Sequence changes in a minibinder against a DUF2808 domain-containing protein

The target was a DUF2808 domain-containing protein from Oscillatoriales.

Target sequence: MWKGSWWAAAAVVWVAVDTAAAVQLADGTVYFTQPPRLLEAVATQTAASAWGSRYYFTIQLPENSGESLQKLAIFQHNGSDTVRFDLAATRANQGNYGAHGSPLTVGAVTQESLPDYAGREKSALVVTFSPPVPPGQTVTIALHPKHNPQYPGVYLFGVTAFPPGDRVHPQFLGFGRLHFYSNDDWPVRFW

Starting binder sequence: DLFEEVSPEDIEYFRKNYGDGTLYASRSIKAVYELMERYAELGYQMTNYPDPKKNVSYLYVLDR

Predicted complex (target, then binder):
């Protein structure tokens, strides 16, 4: 009946070891077993030079990711104009764009020079979650551009996810695609 | 050739978990990232799955 003290202690130790299993490379580097997914990128206003737009990036962290989401780095990959952001205005919410999910606590938001997926130094907006986002959640980051880019066209924003830890392997998730239009181009489109 | 053949098992895994799409594999991460850029310009959704243990990078491009 209480042989469960030895069995329970063995079971507790056995369970504790299993629940503490982290995914690591041979050198101790932490990485996502199943990567987060960049589901969507949306700009609420698409006119070139427009003020008041918000850029939403939706990331899904699968239940089997193996790691929590500690940071996201978002960088502009291309485009004829560089978008500048109000870092302090950055927000994060649970759920998809438009789902009105609960606010998440955003720790630090910084502008950093980081290597991109190809090793090129890029100026990245880095969002740190405090605490890290646990597996199985979808989160949406709202970026606040000072204004939309001056030149119309396709602007790709690369997104890289970081698990927690001192030594991590970042996971590049791909590009959010935002398309901005000239005011002169809008009437032609409807003809 | 910069892109390797992918196993039917891997193709089925990605299809089951992410939907219909095309799976690429390469030991050149640069080749994968250049392909990602081209698909992104066209508006495709995709996911990159580097496997540092196997030194292979996978790219899964969802059908539009």
């Amino acid at each position: 009946m209480w042989k469960g003290s030895w069995w329970a202690a063995a079971a507790v130790v056995w369970v504790a070891v299993d629940t503490a299993a982290a995914v690591q490379l041979a050198d101790g580097t932490v990485y996502f077993t199943q990567p987060p997914r960049l589901l969507e990128a949306v700009a609420t206003q698409t006119a070139a030079s427009a003020w008041g737009s918000r850029y939403y990036f939706t990331i899904q962290l699968p239940e089997n990711s193996g790691e929590s989401l500690q940071k996201l780095a978002i960088f502009q990959h291309n485009g004829s104009d560089t978008v500048r952001f109000d870092l302090a205005a950055t927000r994060a919410n649970q759920g998809n764009y438009g789902a009105h999910g609960s606010p998440l606590t955003v720790g630090a938001v910084t502008q950093e020079s980081l290597p991109d997926y190809a090793g090129r130094e890029k100026s990245a907006l880095v969002v740190t979650f405090s605490p890290p986002v646990p597996p199985g959640q979808t989160v949406t980051i709202a970026l606040h551009p000072k204004h939309n880019p001056q030149y119309p066209g396709v602007y790709l924003f690369g997104v890289t996810a970081f698990p927690p830890g001192d030594r991590v392997h970042p996971q590049f998730l791909g590009f959010g695609r935002l398309h901005f239009y000239s005011n002169d181009d809008w009437p032609v489109r409807f003809w | 050739d910069l892109f390797e053949e992918v196993s039917p098992e891997d193709i089925e895994y990605f299809r089951k978990n992410y939907g219909d799409g095309t799976l690429y594999a390469s030991r050149s991460i640069k080749a994968v990232y250049e392909l990602m850029e081209r698909y992104a310009e066209l508006g495709y959704q995709m996911t990159n799955y580097p496997d540092p243990k196997k030194n292979v990078s996978y790219l899964y491009v969802l059908d539009r």

All structures described here, and all gains, losses and neutral effects, were estimated by computation rather than measured.

(1) The mutant carrying P50→F and N55→D ranked higher than the starting design and became the running best. In the binder's second strand, P50 had rested against target Q171, whereas F50 lay against target H169, a ring that can suit an aromatic partner. Position 55, in the third strand, had no lasting target contact in either form. The binder shifted, losing the hydrogen bond from its Q45 to the backbone of target L39. New bonds joined binder N48 and Y49 to the backbone of target F172 and T33, respectively, and the backbone of binder A40 to target R177. The new placement may explain the gain, but neither change was tested alone.

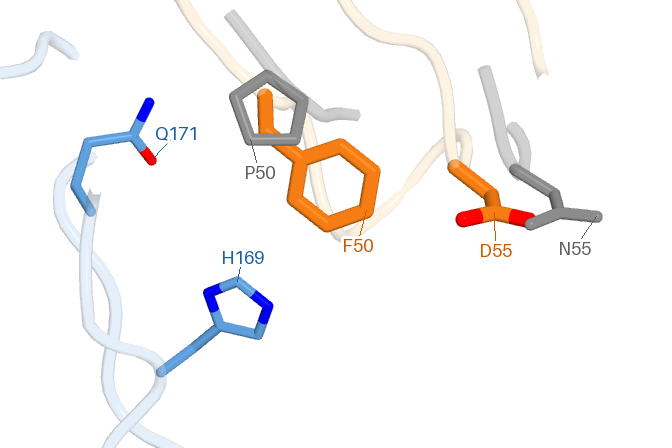
P50→F and N55→D with target H169 and Q171, showing old side chains in gray, new ones in orange and target residues in blue. Throughout, dashed lines are the polar contacts of just the one model drawn; only those that persist from model to model count as bonds in the text.

(2) With L35→I and S57→Y, predicted binding was much weaker than for the running best. Neither L35, in the binder's second helix, nor S57, in its third strand, had been in steady contact with the target, yet the mutant could not be placed reliably. The contacts did not explain this, although a β-branched residue in a helix or a bulky ring replacing serine might have disturbed the binder's fold.

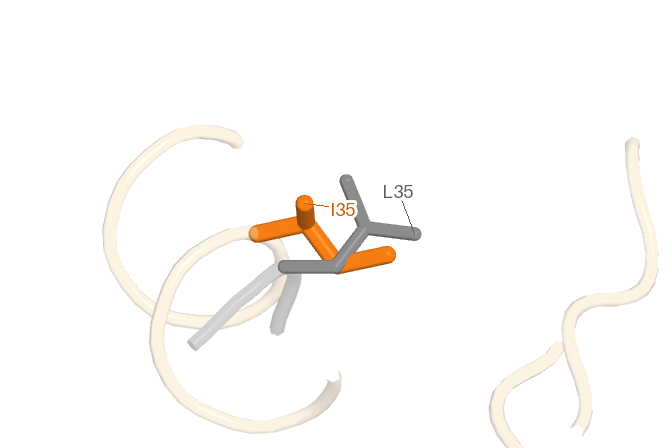
L35→I, with no target residue near enough to be drawn.

(3) Together, N48→E, F50→Y and P52→V ranked lower and were not kept. In the running best, binder N48 hydrogen-bonded to the backbone of target F172, binder F50 met target H169, and the binder's loop residue P52 lay against target L25 and Y31. No dependable binding arrangement emerged for the mutant. Glutamate lacks the amide donor of asparagine, and valine lacks the ring with which proline restrains a loop, so either could have contributed, as could the added hydroxyl at position 50.

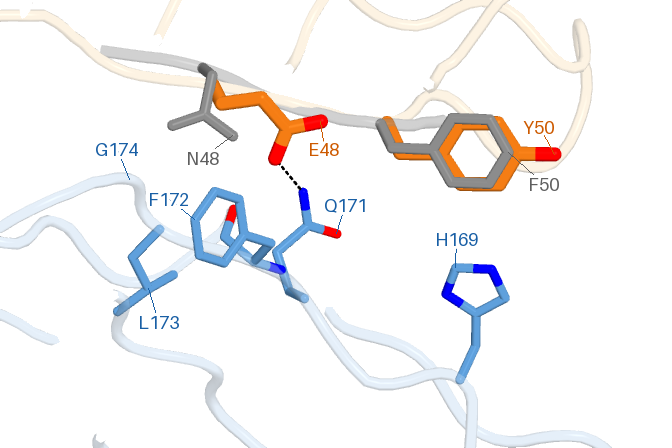
N48→E and F50→Y with target H169, Q171, F172, L173 and G174.

(4) The pair E5→F and N48→D was predicted to be strongly deleterious. Binder E5, in a loop, had made no persistent target contact, while binder N48 had bonded to the main chain of target F172. The mutant's position on the target was uncertain. Aspartate is about the size of asparagine but is charged and cannot normally donate a hydrogen bond, which suggested a need for the neutral amide. Harm from the phenylalanine could not be excluded.

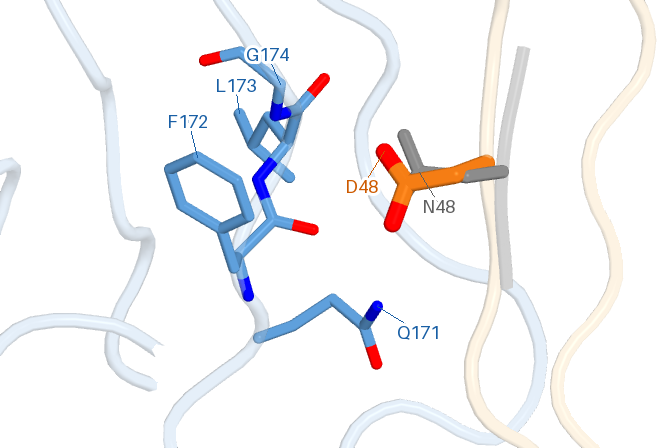
N48→D with target Q171, F172, L173 and G174.

(5) The mutant with F50→Y and P52→D was expected to be a much weaker binder than the running best. Binder F50 had contacted target H169, and binder P52 had contacted target L25 and Y31; after the changes, the modelled complex was too uncertain for contacts to be assigned. A carboxylate would plausibly be a poor match for the largely nonpolar leucine and tyrosine surface, though its effect could not be separated from that of F50→Y.

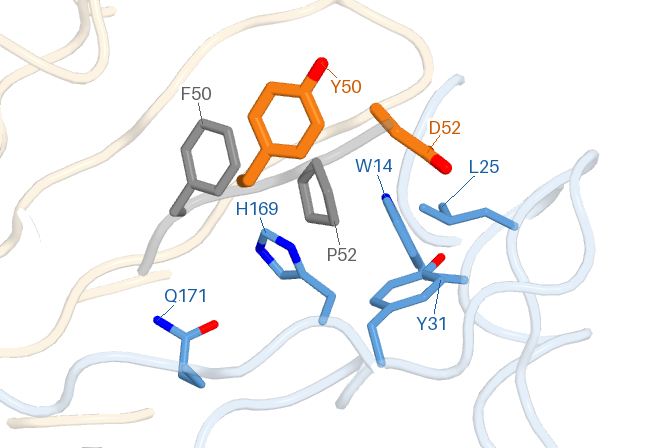
F50→Y and P52→D with target W14, L25, Y31, H169 and Q171.

(6) Combining Y18→E, Y33→M and A40→K gave a mutant that ranked far lower. Y18, in the binder's first helix, had leaned on target R37. In the second helix, binder Y33 had met target Y117 and F172, while binder A40 had sat against target L156 and F175 and bonded through its backbone to target R177. The mutant had no well-defined placement. Removing the aromatic rings may have cost packing, and a long, charged lysine probably fitted poorly where alanine had faced hydrophobic side chains.

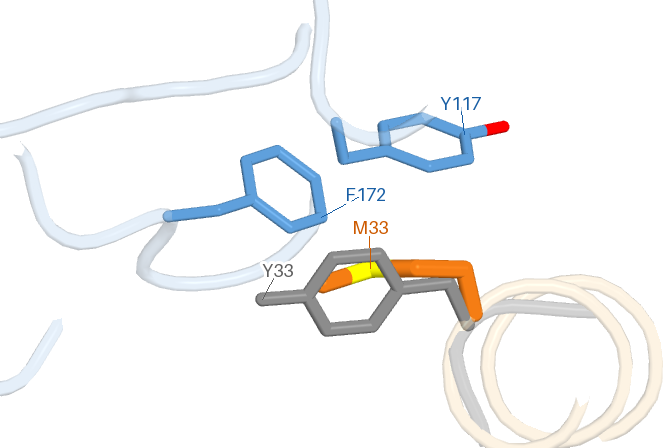
Y33→M, superimposed on the earlier design's pose, with target Y117 and F172.

(7) The changes T47→V, Y49→Q and S57→T were predicted to be beneficial, and all three were carried forward. In the binder's second strand, T47 had only grazed target R37, whereas V47 settled against it, perhaps because valine suited the aliphatic part of the arginine. Like the tyrosine before it, binder Q49 touched target P35 and bonded to the backbone of target T33, but it gave up the packing against T33 and the bond to the backbone of target F32. Binder position 57 had no steady contact before or after. The binder moved, gaining hydrogen bonds from its Y13 to target Q34 and from its N48 to target Q171, while its Y18 left target R37 and its A40 lost the bond to target R177. The gain could have come from this rearrangement as much as from any one side chain.

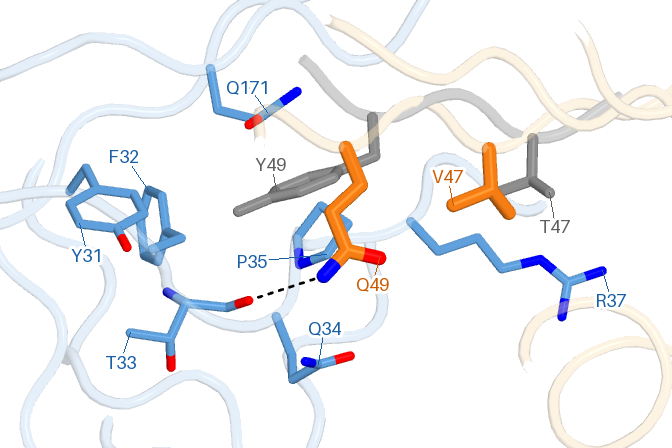
Y49→Q and T47→V with target Y31, F32, T33, Q34, P35, R37 and Q171.

(8) Predicted binding was essentially unchanged by A25→V, V32→T and L42→E, so the running best was retained. Position 25 lay in the binder's first strand, and positions 32 and 42 in its second helix. None engaged the target consistently with either the old or the new side chain, in keeping with a neutral result.

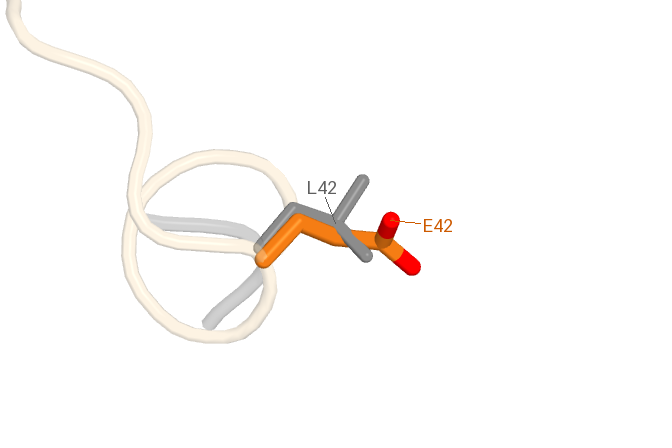
L42→E, with no target residue within drawing distance.

(9) The mutant bearing S28→D and R38→K was predicted to bind much more tightly and became the running best. Neither binder position, 28 in a loop or 38 in the second helix, held a target contact before or after. Elsewhere on that helix, binder K30 gained contact with target A118, and binder Y33 with target D116 and A118. The effect therefore appeared indirect. Aspartate near the start of a helix can stabilize its first turn and might have helped seat this one, but the two changes were not separated.

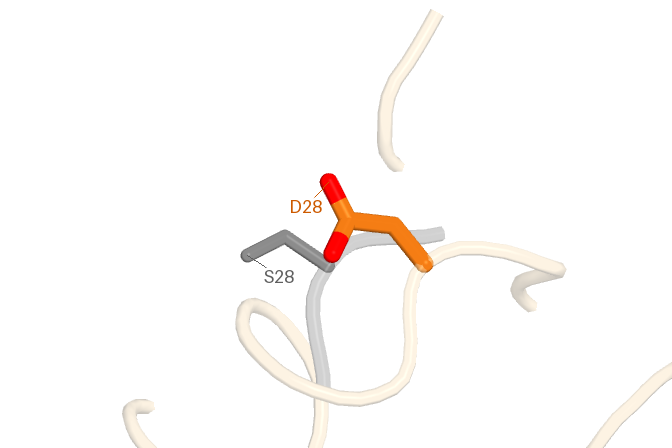
S28→D, with no target residue close enough to appear.

(10) Introducing V6→A and I29→Q made predicted binding far weaker. Binder I29, early in the second helix, had lain against target Y117, and glutamine did not maintain that contact. Binder Y33 also lost its hydrogen bonds to target H77 and D116 and its packing against H77. A hydrophobic residue at position 29 may thus have helped hold the helix where Y33 could reach its partners. Binder loop position 6 had no steady target contact in either form, although shortening it could have affected the fold.

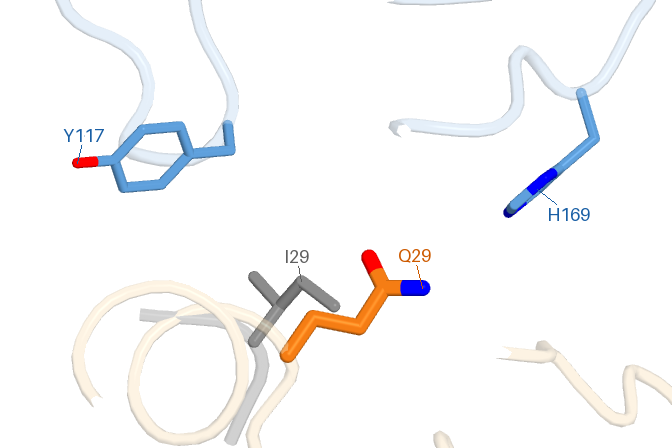
I29→Q with target Y117 and H169.

(11) The E9→Q and P52→A mutant ranked far lower than the running best. Binder P52 had rested on target Y31, which alanine scarcely reached, and position 9 in the first helix made no stable contact either way. The contact between binder K30 and target A118 disappeared, as did a hydrogen bond from binder N48 to target Y117. Proline may have supplied both nonpolar surface and loop rigidity, though the lost charge at position 9 might also have mattered.

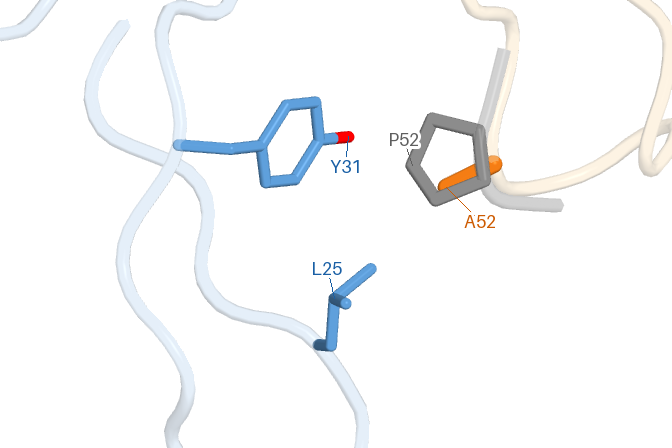
P52→A with target L25 and Y31.

(12) D10→E with Y33→H was predicted to be highly deleterious. Binder Y33 had nestled among target H77, D116, Y117, A118, F172 and F175, hydrogen-bonding to H77 and D116. Histidine kept only the contacts with target Y117 and F172. In addition, binder I29 and K30 parted from target Y117 and A118, and binder Q45 lost a hydrogen bond to target R37. Because position 10, in the first helix, had no steady contact with either side chain, the likelier cause was that the smaller ring could not span the site as tyrosine and its hydroxyl had.

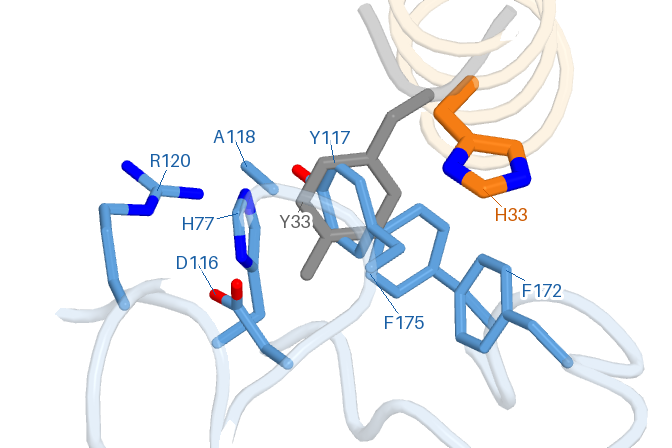
Y33→H with target H77, D116, Y117, A118, R120, F172 and F175.

(13) When A25→V, V32→T and L42→E were tried again, now alongside D28 and K38, the mutant ranked higher and became the running best. The changed binder residues did little directly: position 25 still had no lasting contact, T32 only brushed target Y117, and E42 lost the marginal contact that leucine had made with target R177. The binder shifted, however, bringing its M36 and N48 against target Y117 and drawing its K30 off target A118. Closer packing around Y117 may account for the gain. As the same changes had been neutral in mutant 8, their value seemed to depend on the surrounding sequence.

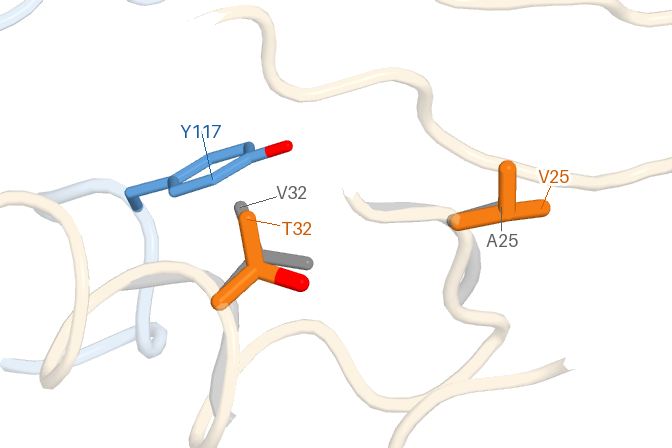
V32→T and A25→V with target Y117.

(14) A far weaker binder was expected from Y33→H, A40→D and T57→S. In the running best, binder Y33 retained its hydrogen bonds to target H77 and D116 and its extensive packing, binder A40 faced target L156 and F175, and binder T57 lightly touched target Y117. No reliable complex was obtained for the mutant. As in mutants 6 and 12, replacing the tyrosine was a plausible cause, and aspartate would also have put a charge against a hydrophobic patch.

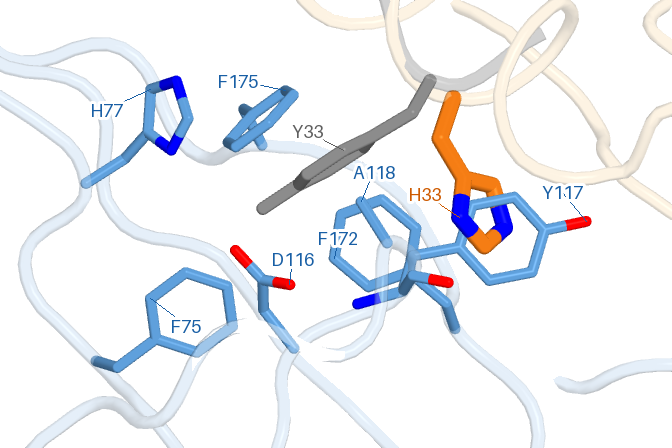
Y33→H, overlaid on the earlier design's pose, with target F75, H77, D116, Y117, A118, F172 and F175.

(15) With Y18→F and L62→K, the design was predicted to bind much more weakly. Binder F18 still lay against target R37, but binder K62, in the third strand, lost the faint contact that leucine had made with that arginine. The binder changed position, gaining a hydrogen bond from its F50 backbone to target Q171 and a contact between its K53 and target Y31. Meanwhile, binder Q45 lost its bond to the backbone of target L39, and binder N48 lost both bonding and packing with target Y117. Repulsion between the lysine and target R37, or removal of the tyrosine hydroxyl, might have prompted the move.

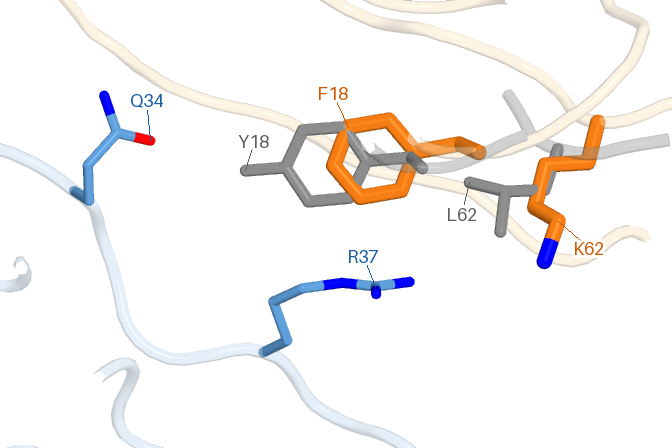
Y18→F and L62→K with target Q34 and R37.

(16) The mutant containing E41→K and P52→F ranked far lower and was not kept. E41, in the binder's second helix, had contacted target L156 and bonded through its backbone to target R177, while binder P52 had met target L25 and Y31. The mutant's binding geometry was unresolved. A lysine near target R177 could have been repelled, and phenylalanine could have crowded or loosened the loop.

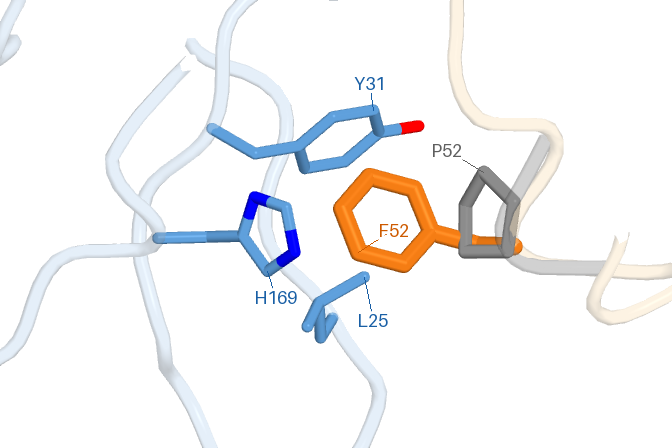
P52→F, placed on the earlier design's pose, with target L25, Y31 and H169.

The best design overall was mutant 13, which ranked far higher than the start and had a confidently predicted interface. It carried A25→V, S28→D, V32→T, R38→K, L42→E, T47→V, Y49→Q, P50→F, N55→D and S57→T.

Final binder sequence: DLFEEVSPEDIEYFRKNYGDGTLYVSRDIKATYELMEKYAEEGYQMVNQFDPKKDVTYLYVLDR

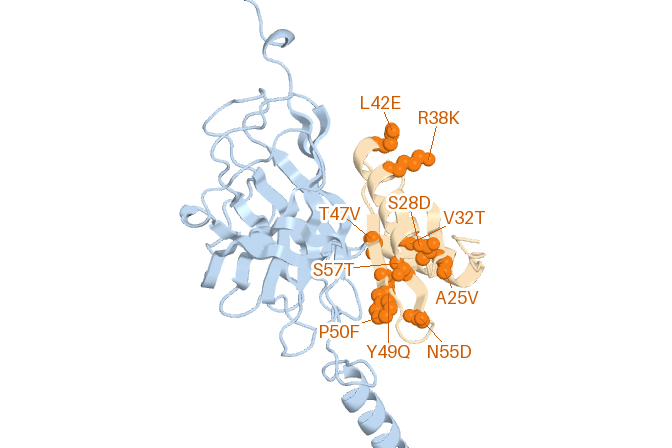
The whole final complex, with the target in pale blue, the binder in pale orange and side chains that differ from the start as orange spheres.

The predictions favored an interface carried by the binder's second helix and second strand, although every mutant combined changes and single-residue preferences remained inferences. On the helix, they favored tyrosine at 33, packed beside target Y117, F172 and F175 and hydrogen-bonded to target H77 and D116. Around it were hydrophobic I29 and M36 against target Y117, and a small, nonpolar A40 against target L156 and F175. Binder E37 bonded to target H77, and binder E41 met target L156 and R177.

Along the strand, the favored residues were valine at 47 against target R37, asparagine at 48 bonding to target Y117 and the F172 backbone, glutamine at 49 beside target P35, and phenylalanine at 50 against target H169, followed by proline at 52 on target L25 and Y31. Binder Y13, Y18 and Q45 added contacts with target Q34, R37 and L39. Residues with little or no target contact also mattered, notably the binder's D28 and K38 as a pair.

The predictions disfavored mutants that replaced binder Y33 or P52, put a charge at 40 or an acid at 48, made 29 polar, or introduced lysine at 41 or 62, near target arginines.